# Design review: a helical minibinder for Rpo6

The site considered here, on the archaeal RNA polymerase subunit Rpo6, poses a problem of mixed chemistry. Its helical surface puts aromatic and aliphatic side chains close to charged and polar ones, and a binder has to cover the first kind while accommodating the second.

Target sequence: MISQDNLGSEEKGFEIKIGPPWLTRFERAKIIGIRALQISLGAPVLVEVGSHETDAIRIAEKELESGLLPIIIVRWTPEGKIQEIPLKYLKLHPP

Starting binder sequence: SLEEIEREVKRVLERLKEEPSEEELEELRRRLFTLMLRAALEARKEGKDAKAVVEKFIREIEAMPDGEGIDEVRDLLLEGAGAFIELLENA

Co-folded model of the target and the binder:
Amino acid sequence: MISQDNLGSEEKGFEIKIGPPWLTRFERAKIIGIRALQISLGAPVLVEVGSHETDAIRIAEKELESGLLPIIIVRWTPEGKIQEIPLKYLKLHPP
Amino acid sequence: SLEEIEREVKRVLERLKEEPSEEELEELRRRLFTLMLRAALEARKEGKDAKAVVEKFIREIEAMPDGEGIDEVRDLLLEGAGAFIELLENA
């Protein structure tokens, strides 16, 4: 589950405790999927797009790469640990 | 096209029956989620009912055979499909 909460505060020295320090491929797919569908349904676009750009998936990818999406990634383990990670603390591309 | 996407979904679902490794299971889960998104968007482009398309995916996911790790894959995919249904219903 990906939450689109307001990122109103930052923590100095933020530590990723669950999962890798980058956005996983599945997390990326979920962000792009939800956002592309929102755009397709008429949500305002957060980045500048050319007048001929109508592909919601490409627009969502541009929004993700721009760093403008105020998204919090929620990770958990079967043992019940939960960590909310603002997207800005995750590398967007795996090594 | 929507028809091509649906054929690819069936191929992924069949691969899930062949006891994929944990690494393969993660990849197949990601592919299936992406295909569900593409099918919904393609349906909208073609003037078709995107909600009905996602509901068809839900039925196929629920019908997935038992297997190691399959319950978790099913749960995660159904969570994503539910999010798509909510967005489509509120449009």

The 91-residue binder meets the target with its helices 2 and 4. The site runs from target Arg25, Phe26 and Lys30 at one end, through Gly33, Ile34 and Leu37, to Ser40 and Leu41 at the other, with target Ile57 alongside. All structures and binding outcomes described here come from computation, with no experimental measurement. Every mutation is in the binder, and each mutant is made from and compared with the working design, meaning the best one so far.

## The edges of the interface

The first mutation is Leu76 to Ser, at a helix 4 position with no consistent target contact. The mutant is predicted to bind worse. It cannot be placed reliably on the target, and the starting contacts do not explain the loss.

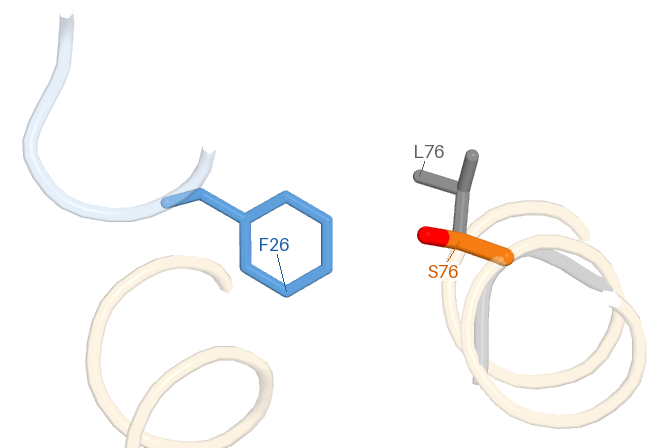
Leu76 to Ser near target Phe26, overlaid on the working design's pose, with the old side chain gray, the new one orange and the target residue blue. Throughout, dashed lines are the polar contacts of just the one model drawn; the text follows the consensus of the predictions, so the two can differ.

Glu27 to Tyr replaces a helix 2 glutamate that only grazes target Arg25. This mutant is a poorer predicted binder, and its position on the target is uncertain. A negative charge near the arginine may be useful even without close contact, and tyrosine offers none.

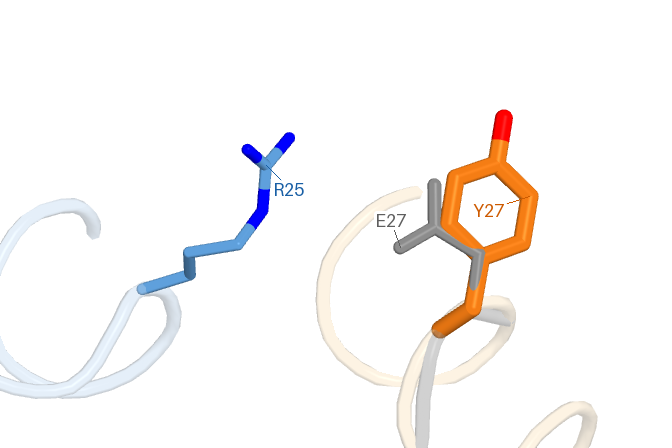
Glu27 to Tyr beside target Arg25, overlaid on the working design's pose.

At the other end of the site, Arg44 to Asn changes a helix 2 residue that hydrogen bonds to target Ser40, including its backbone, and rests against target Leu41. The mutant is predicted to bind worse. No dependable complex emerges, but asparagine is plausibly too short to reach that part of the target.

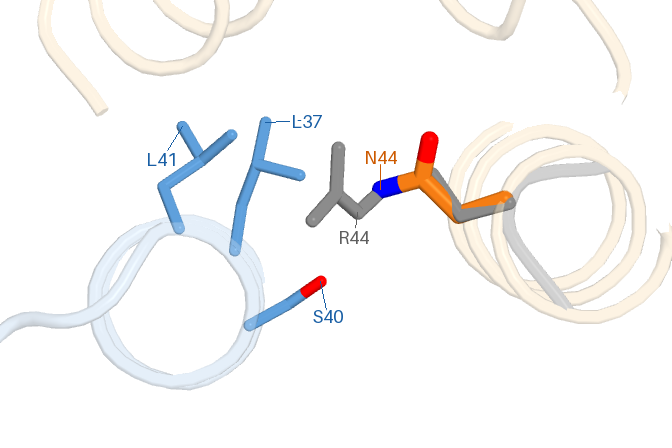
Arg44 to Asn near target Leu37, Ser40 and Leu41, overlaid on the working design's pose.

Glu79 to Lys reverses a charge on helix 4, where the glutamate brushes target Lys30. The result is a poorer predicted binder with no settled binding geometry. Repulsion between the new lysine and the target's is a likely cause.

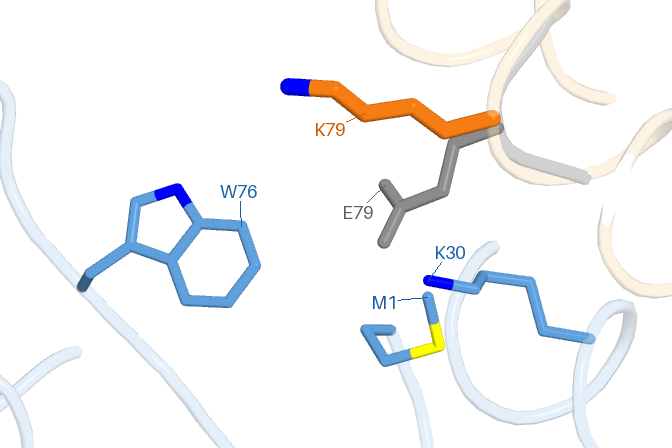
Glu79 to Lys with target Met1, Lys30 and Trp76, overlaid on the working design's pose.

Glu79 to Arg puts a different basic group in place of the same glutamate beside target Lys30. It too is predicted to bind worse, and its placement is again unclear. The agreement between lysine and arginine suggests that charge matters here more than shape.

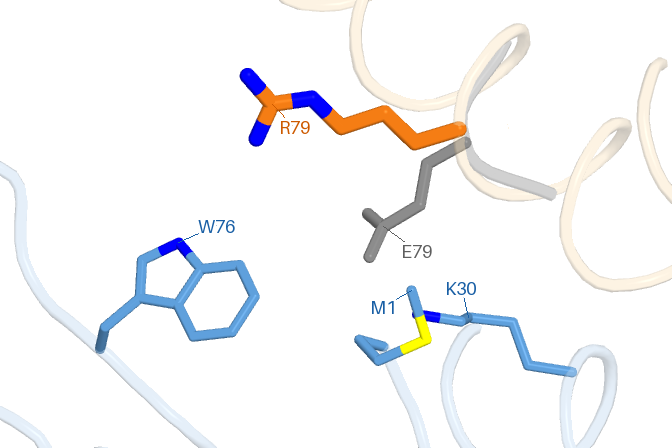
Glu79 to Arg with target Met1, Lys30 and Trp76, overlaid on the working design's pose.

Arg30 to Glu reverses a charge on helix 2, where the binder's arginine lies against target Arg25. The mutant is predicted to bind far better and replaces the start as the working design. Glu30 keeps the contact with target Arg25 and adds a salt bridge to it. The gain probably comes from turning a repulsion between like charges into an attraction.

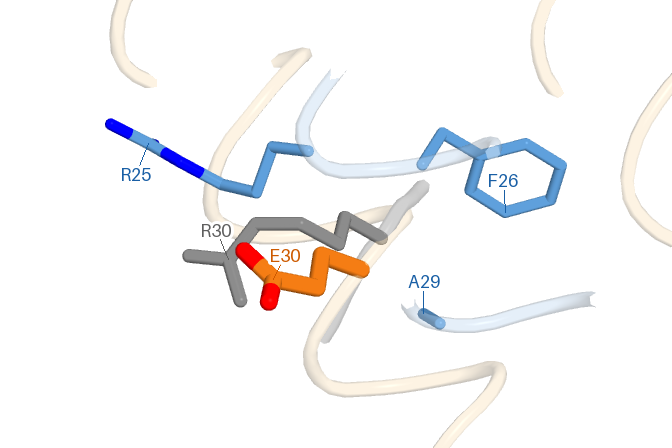
Arg30 to Glu with target Arg25, Phe26 and Ala29.

## The central face and its borders

Glu27 to Met is combined with Leu87 to Phe. The glutamate sits at the fringe of target Arg25, while the leucine, on helix 4, lies against target Ile34, Leu37 and Gln38. The pair makes a far poorer predicted binder, without a trustworthy bound structure. Lost charge, crowding by the rigid ring, or both could be responsible.

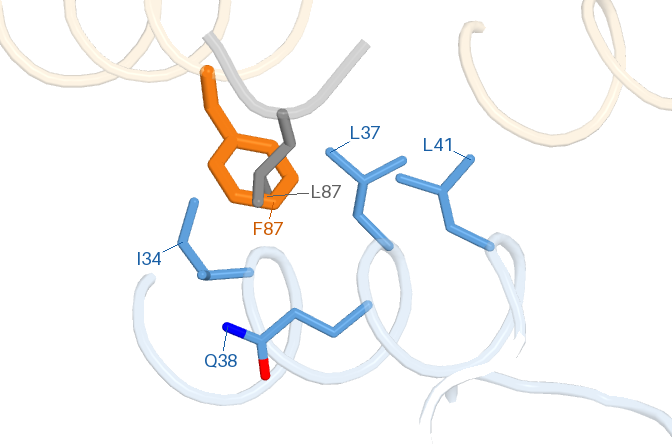
Leu87 to Phe with target Ile34, Leu37, Gln38 and Leu41.

Phe33 to Glu replaces a helix 2 ring that nestles among target Phe26, Ala29 and Lys30. The mutant is predicted to bind far worse. Its new contacts cannot be assigned, but the likely cost is the loss of a broad nonpolar surface and the partial burial of a charge. Having target Lys30 nearby apparently does not compensate.

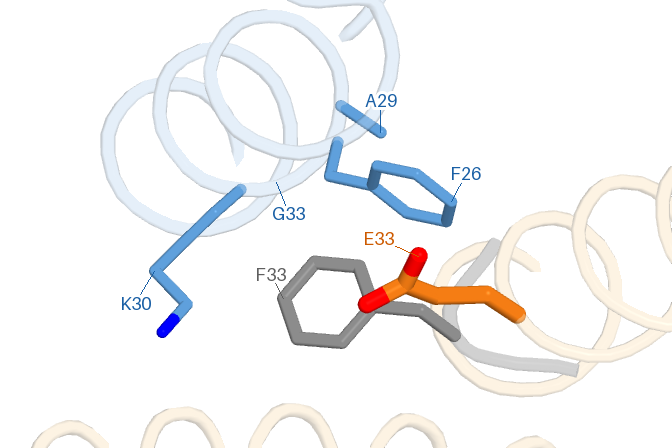
Phe33 to Glu with target Phe26, Ala29, Lys30 and Gly33.

Leu87 to Thr puts a smaller, more polar residue where leucine meets target Ile34, Leu37 and Gln38. Predicted binding is about the same, and the working design keeps its leucine. Threonine makes only light contact with those residues and with target Leu41, which suggests that a snug fit is not essential here.

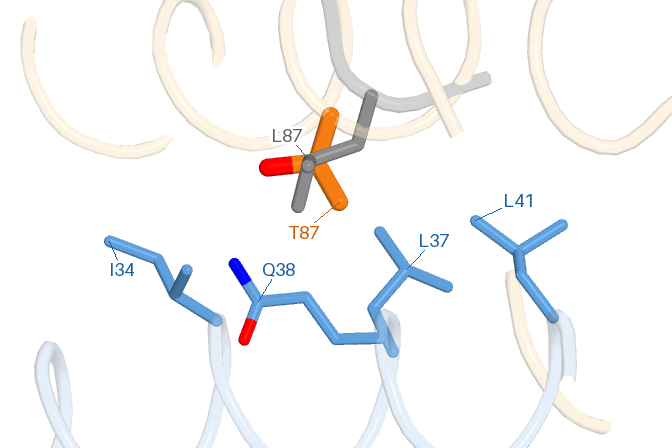
Leu87 to Thr with target Ile34, Leu37, Gln38 and Leu41.

Phe84 to Asp alters the helix 4 residue covering target Gly33, Ile34 and Leu37. This is a far poorer predicted binder, with no well-defined complex. Glycine has no side chain and leaves a hollow on a helix that a ring can fill. A short, charged aspartate would probably leave that space empty and suit its nonpolar walls badly.

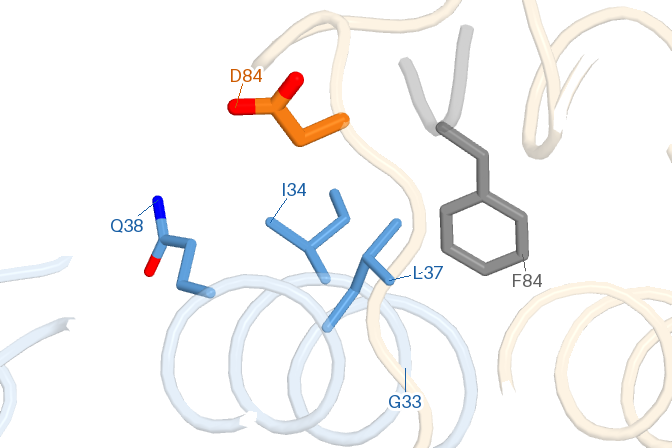
Phe84 to Asp with target Gly33, Ile34, Leu37 and Gln38, overlaid on the working design's pose.

Phe33 to Val exchanges the ring against target Phe26, Ala29 and Lys30 for a small hydrophobic group. The mutant is predicted to bind far worse and cannot be positioned with confidence. Taken with the glutamate mutant, this implies that the position needs the size or flat shape of phenylalanine as well as its hydrophobicity.

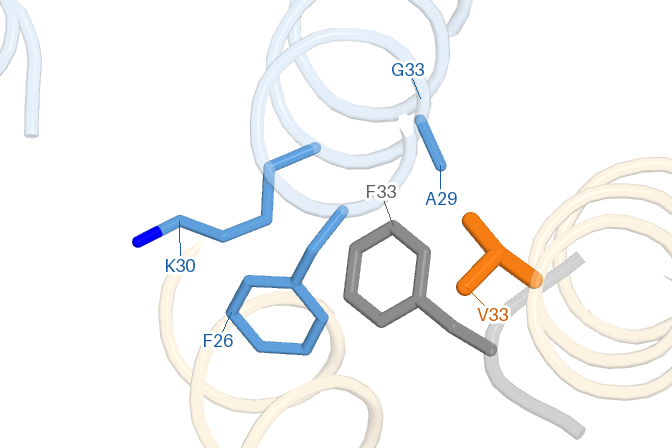
Phe33 to Val with target Phe26, Ala29, Lys30 and Gly33.

Arg44 to Ser comes with Phe84 to Tyr, changing both the arginine at target Ser40 and Leu41 and the ring over target Gly33, Ile34 and Leu37. Together they yield a far poorer predicted binder whose contacts are unresolved. Serine may lack the necessary reach, and the tyrosine hydroxyl may be costly to bury, but this mutant cannot separate the effects.

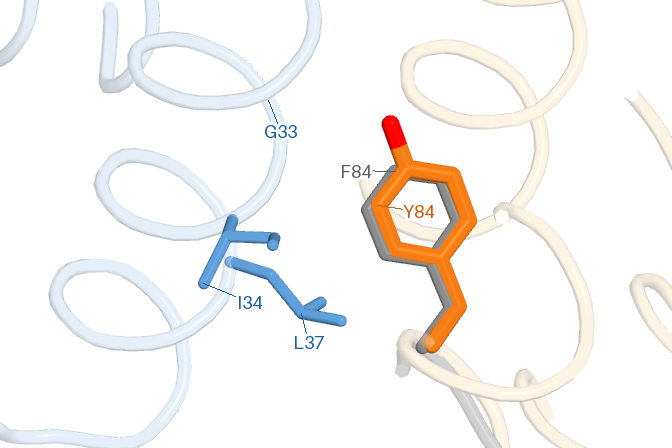
Phe84 to Tyr with target Gly33, Ile34 and Leu37.

Ala83 to Glu and Leu87 to Ile lie a turn apart on helix 4. Both original residues touch target Ile34, and the leucine also meets target Leu37 and Gln38. The mutant is predicted to bind better, and both mutations enter the working design. Glu83 stays against target Ile34 and forms a salt bridge with target Lys30, while Ile87 retains the leucine's partners. Binder Glu27 also gains a salt bridge with target Arg25. Better charge pairing, a better fit of isoleucine, or both may account for the gain.

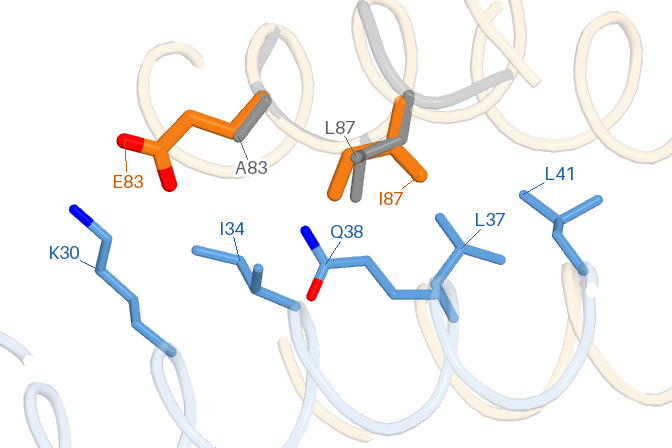
Ala83 to Glu and Leu87 to Ile with target Lys30, Ile34, Leu37, Gln38 and Leu41.

Phe84 to Leu is paired with Ala91 to Tyr. The phenylalanine covers target Gly33, Ile34 and Leu37, and the alanine, at the binder's C terminus, touches target Leu41. The mutant is predicted to bind far worse, and no reliable arrangement is found. Leucine may fill the hollow less completely than a ring, although the bulky terminal tyrosine could also contribute.

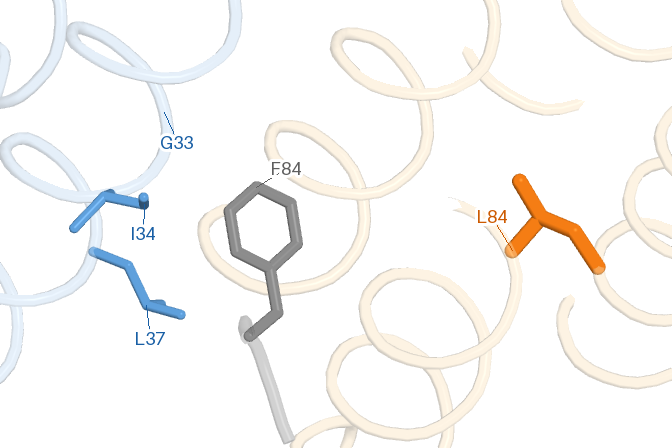
Phe84 to Leu with target Gly33, Ile34 and Leu37, overlaid on the working design's pose.

Arg38 to Lys, at a helix 2 position in glancing contact with target Ile57, accompanies Phe84 to Tyr over target Gly33, Ile34 and Leu37. The combination is a poorer predicted binder. Both new residues keep the contacts of the old ones, but binder Glu27 loses its salt bridge with target Arg25. Since both mutants carrying Tyr84 fall behind, a hydroxyl in nonpolar surroundings is a reasonable suspect, though it is never tested alone.

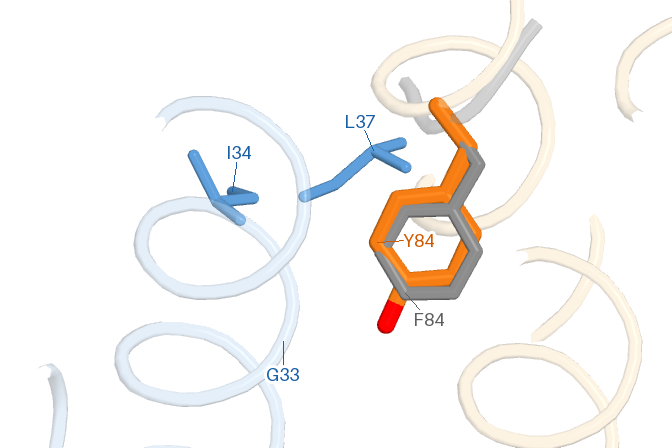
Phe84 to Tyr shown beside target Gly33, Ile34 and Leu37.

## The flanks near target Leu41 and Phe26

Arg44 to Met and Glu83 to Ala change the arginine that hydrogen bonds to target Ser40 and leans on target Leu41, and the glutamate that pairs with target Lys30 and touches target Ile34. The mutant is predicted to bind about as well and is not carried forward. The hydrogen bonds and salt bridge disappear, while Met44 still meets target Leu41 and Ala83 still meets target Ile34. Unless the mutations offset each other, those polar links add little, and length may be what matters at position 44.

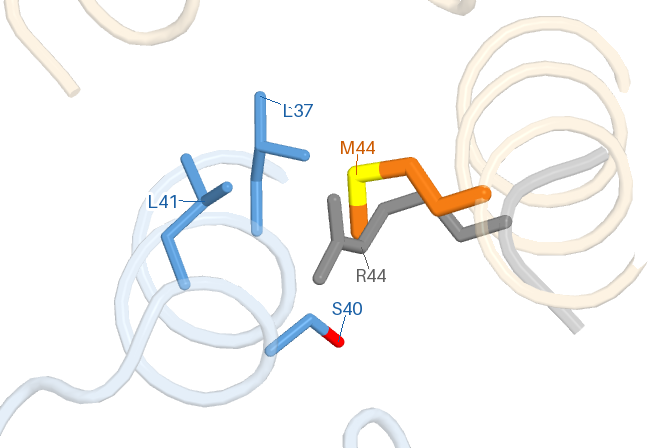
Arg44 to Met with target Leu37, Ser40 and Leu41.

Arg29 to Met on helix 2 and Leu76 to Asp on helix 4 replace residues that both contact target Phe26 in the current working design. Predicted binding is essentially unchanged, and neither mutation is kept. Both new side chains still lie against the target ring, suggesting that this edge accepts varied chemistry. The contacts do not reveal why aspartate is tolerated here when serine at position 76 set back the starting design.

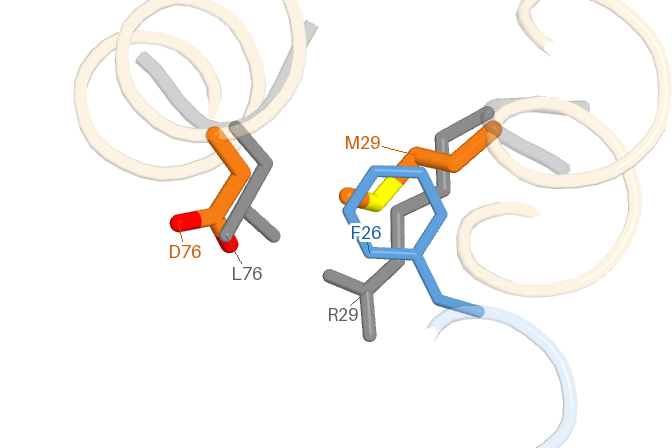
Arg29 to Met and Leu76 to Asp around target Phe26.

Ala40 to Ile enlarges a helix 2 residue that has no regular contact with the target. The mutant is a better predicted binder and becomes the working design. Ile40 just reaches target Leu37, and binder Arg44 gives up a hydrogen bond to target Ser40 while keeping its link to that residue's backbone. So light a new contact hardly explains the gain, although isoleucine might fill spare room or steady neighboring binder side chains.

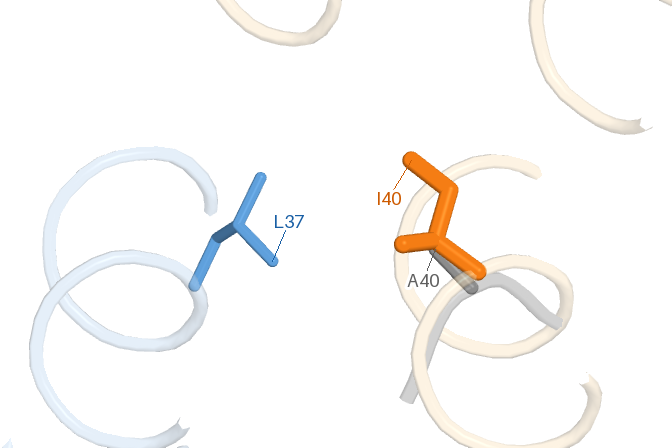
Ala40 to Ile beside target Leu37.

Leu88 to Tyr changes a helix 4 residue that rests on target Leu37. The mutant is predicted to bind far worse. Tyrosine loses that contact and only skims target Leu41, probably because its longer, rigid side chain cannot occupy the leucine's space.

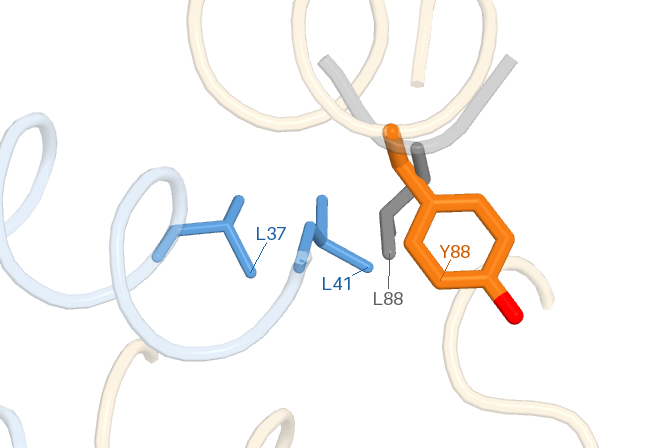
Leu88 to Tyr with target Leu37 and Leu41.

## The interface as a whole

The best design overall carries Arg30 to Glu, Ala40 to Ile, Ala83 to Glu and Leu87 to Ile. It is predicted to bind far better than the start, and its interface is modelled with confidence.

Final binder sequence: SLEEIEREVKRVLERLKEEPSEEELEELRERLFTLMLRAILEARKEGKDAKAVVEKFIREIEAMPDGEGIDEVRDLLLEGAGEFIEILENA

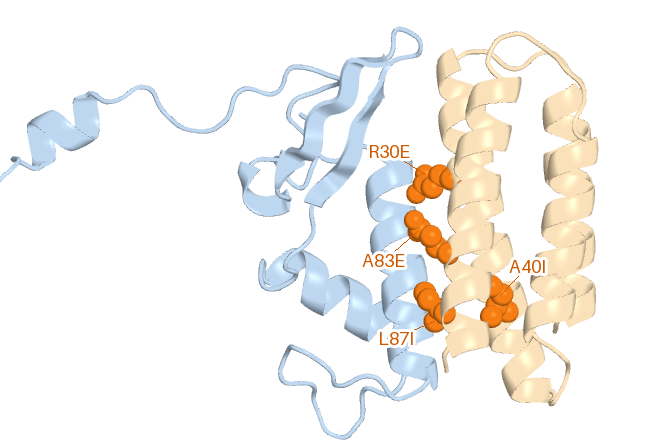
The final complex, with the target pale blue, the binder pale orange and the side chains that differ from the start as orange spheres.

The predictions favor a closely fitted nonpolar center. Binder Phe33 lies among target Phe26, Ala29 and Lys30, binder Phe84 covers target Gly33, Ile34 and Leu37, and binder Leu88 meets target Leu37. Every mutant that alters one of these binder residues is predicted to bind worse. Binder Leu37 and Leu41 extend this surface to target Ile57, although neither is tested. Isoleucine is preferred to alanine at binder position 40, and position 87 accepts leucine, isoleucine or threonine.

Around that center, the predictions favor acidic side chains facing target Arg25 and Lys30. Binder Glu30 has the clearest support, and Glu27 and Glu79 appear worth keeping, while the separate value of Glu83 is uncertain. Binder position 44 seems to need a side chain long enough to reach target Leu41, such as arginine or methionine.

On this computed evidence, a binder should avoid positive charge at positions 30 and 79, small or acidic replacements for the rings at 33 and 84, short polar residues at 44, and tyrosine at 88 and probably at 84.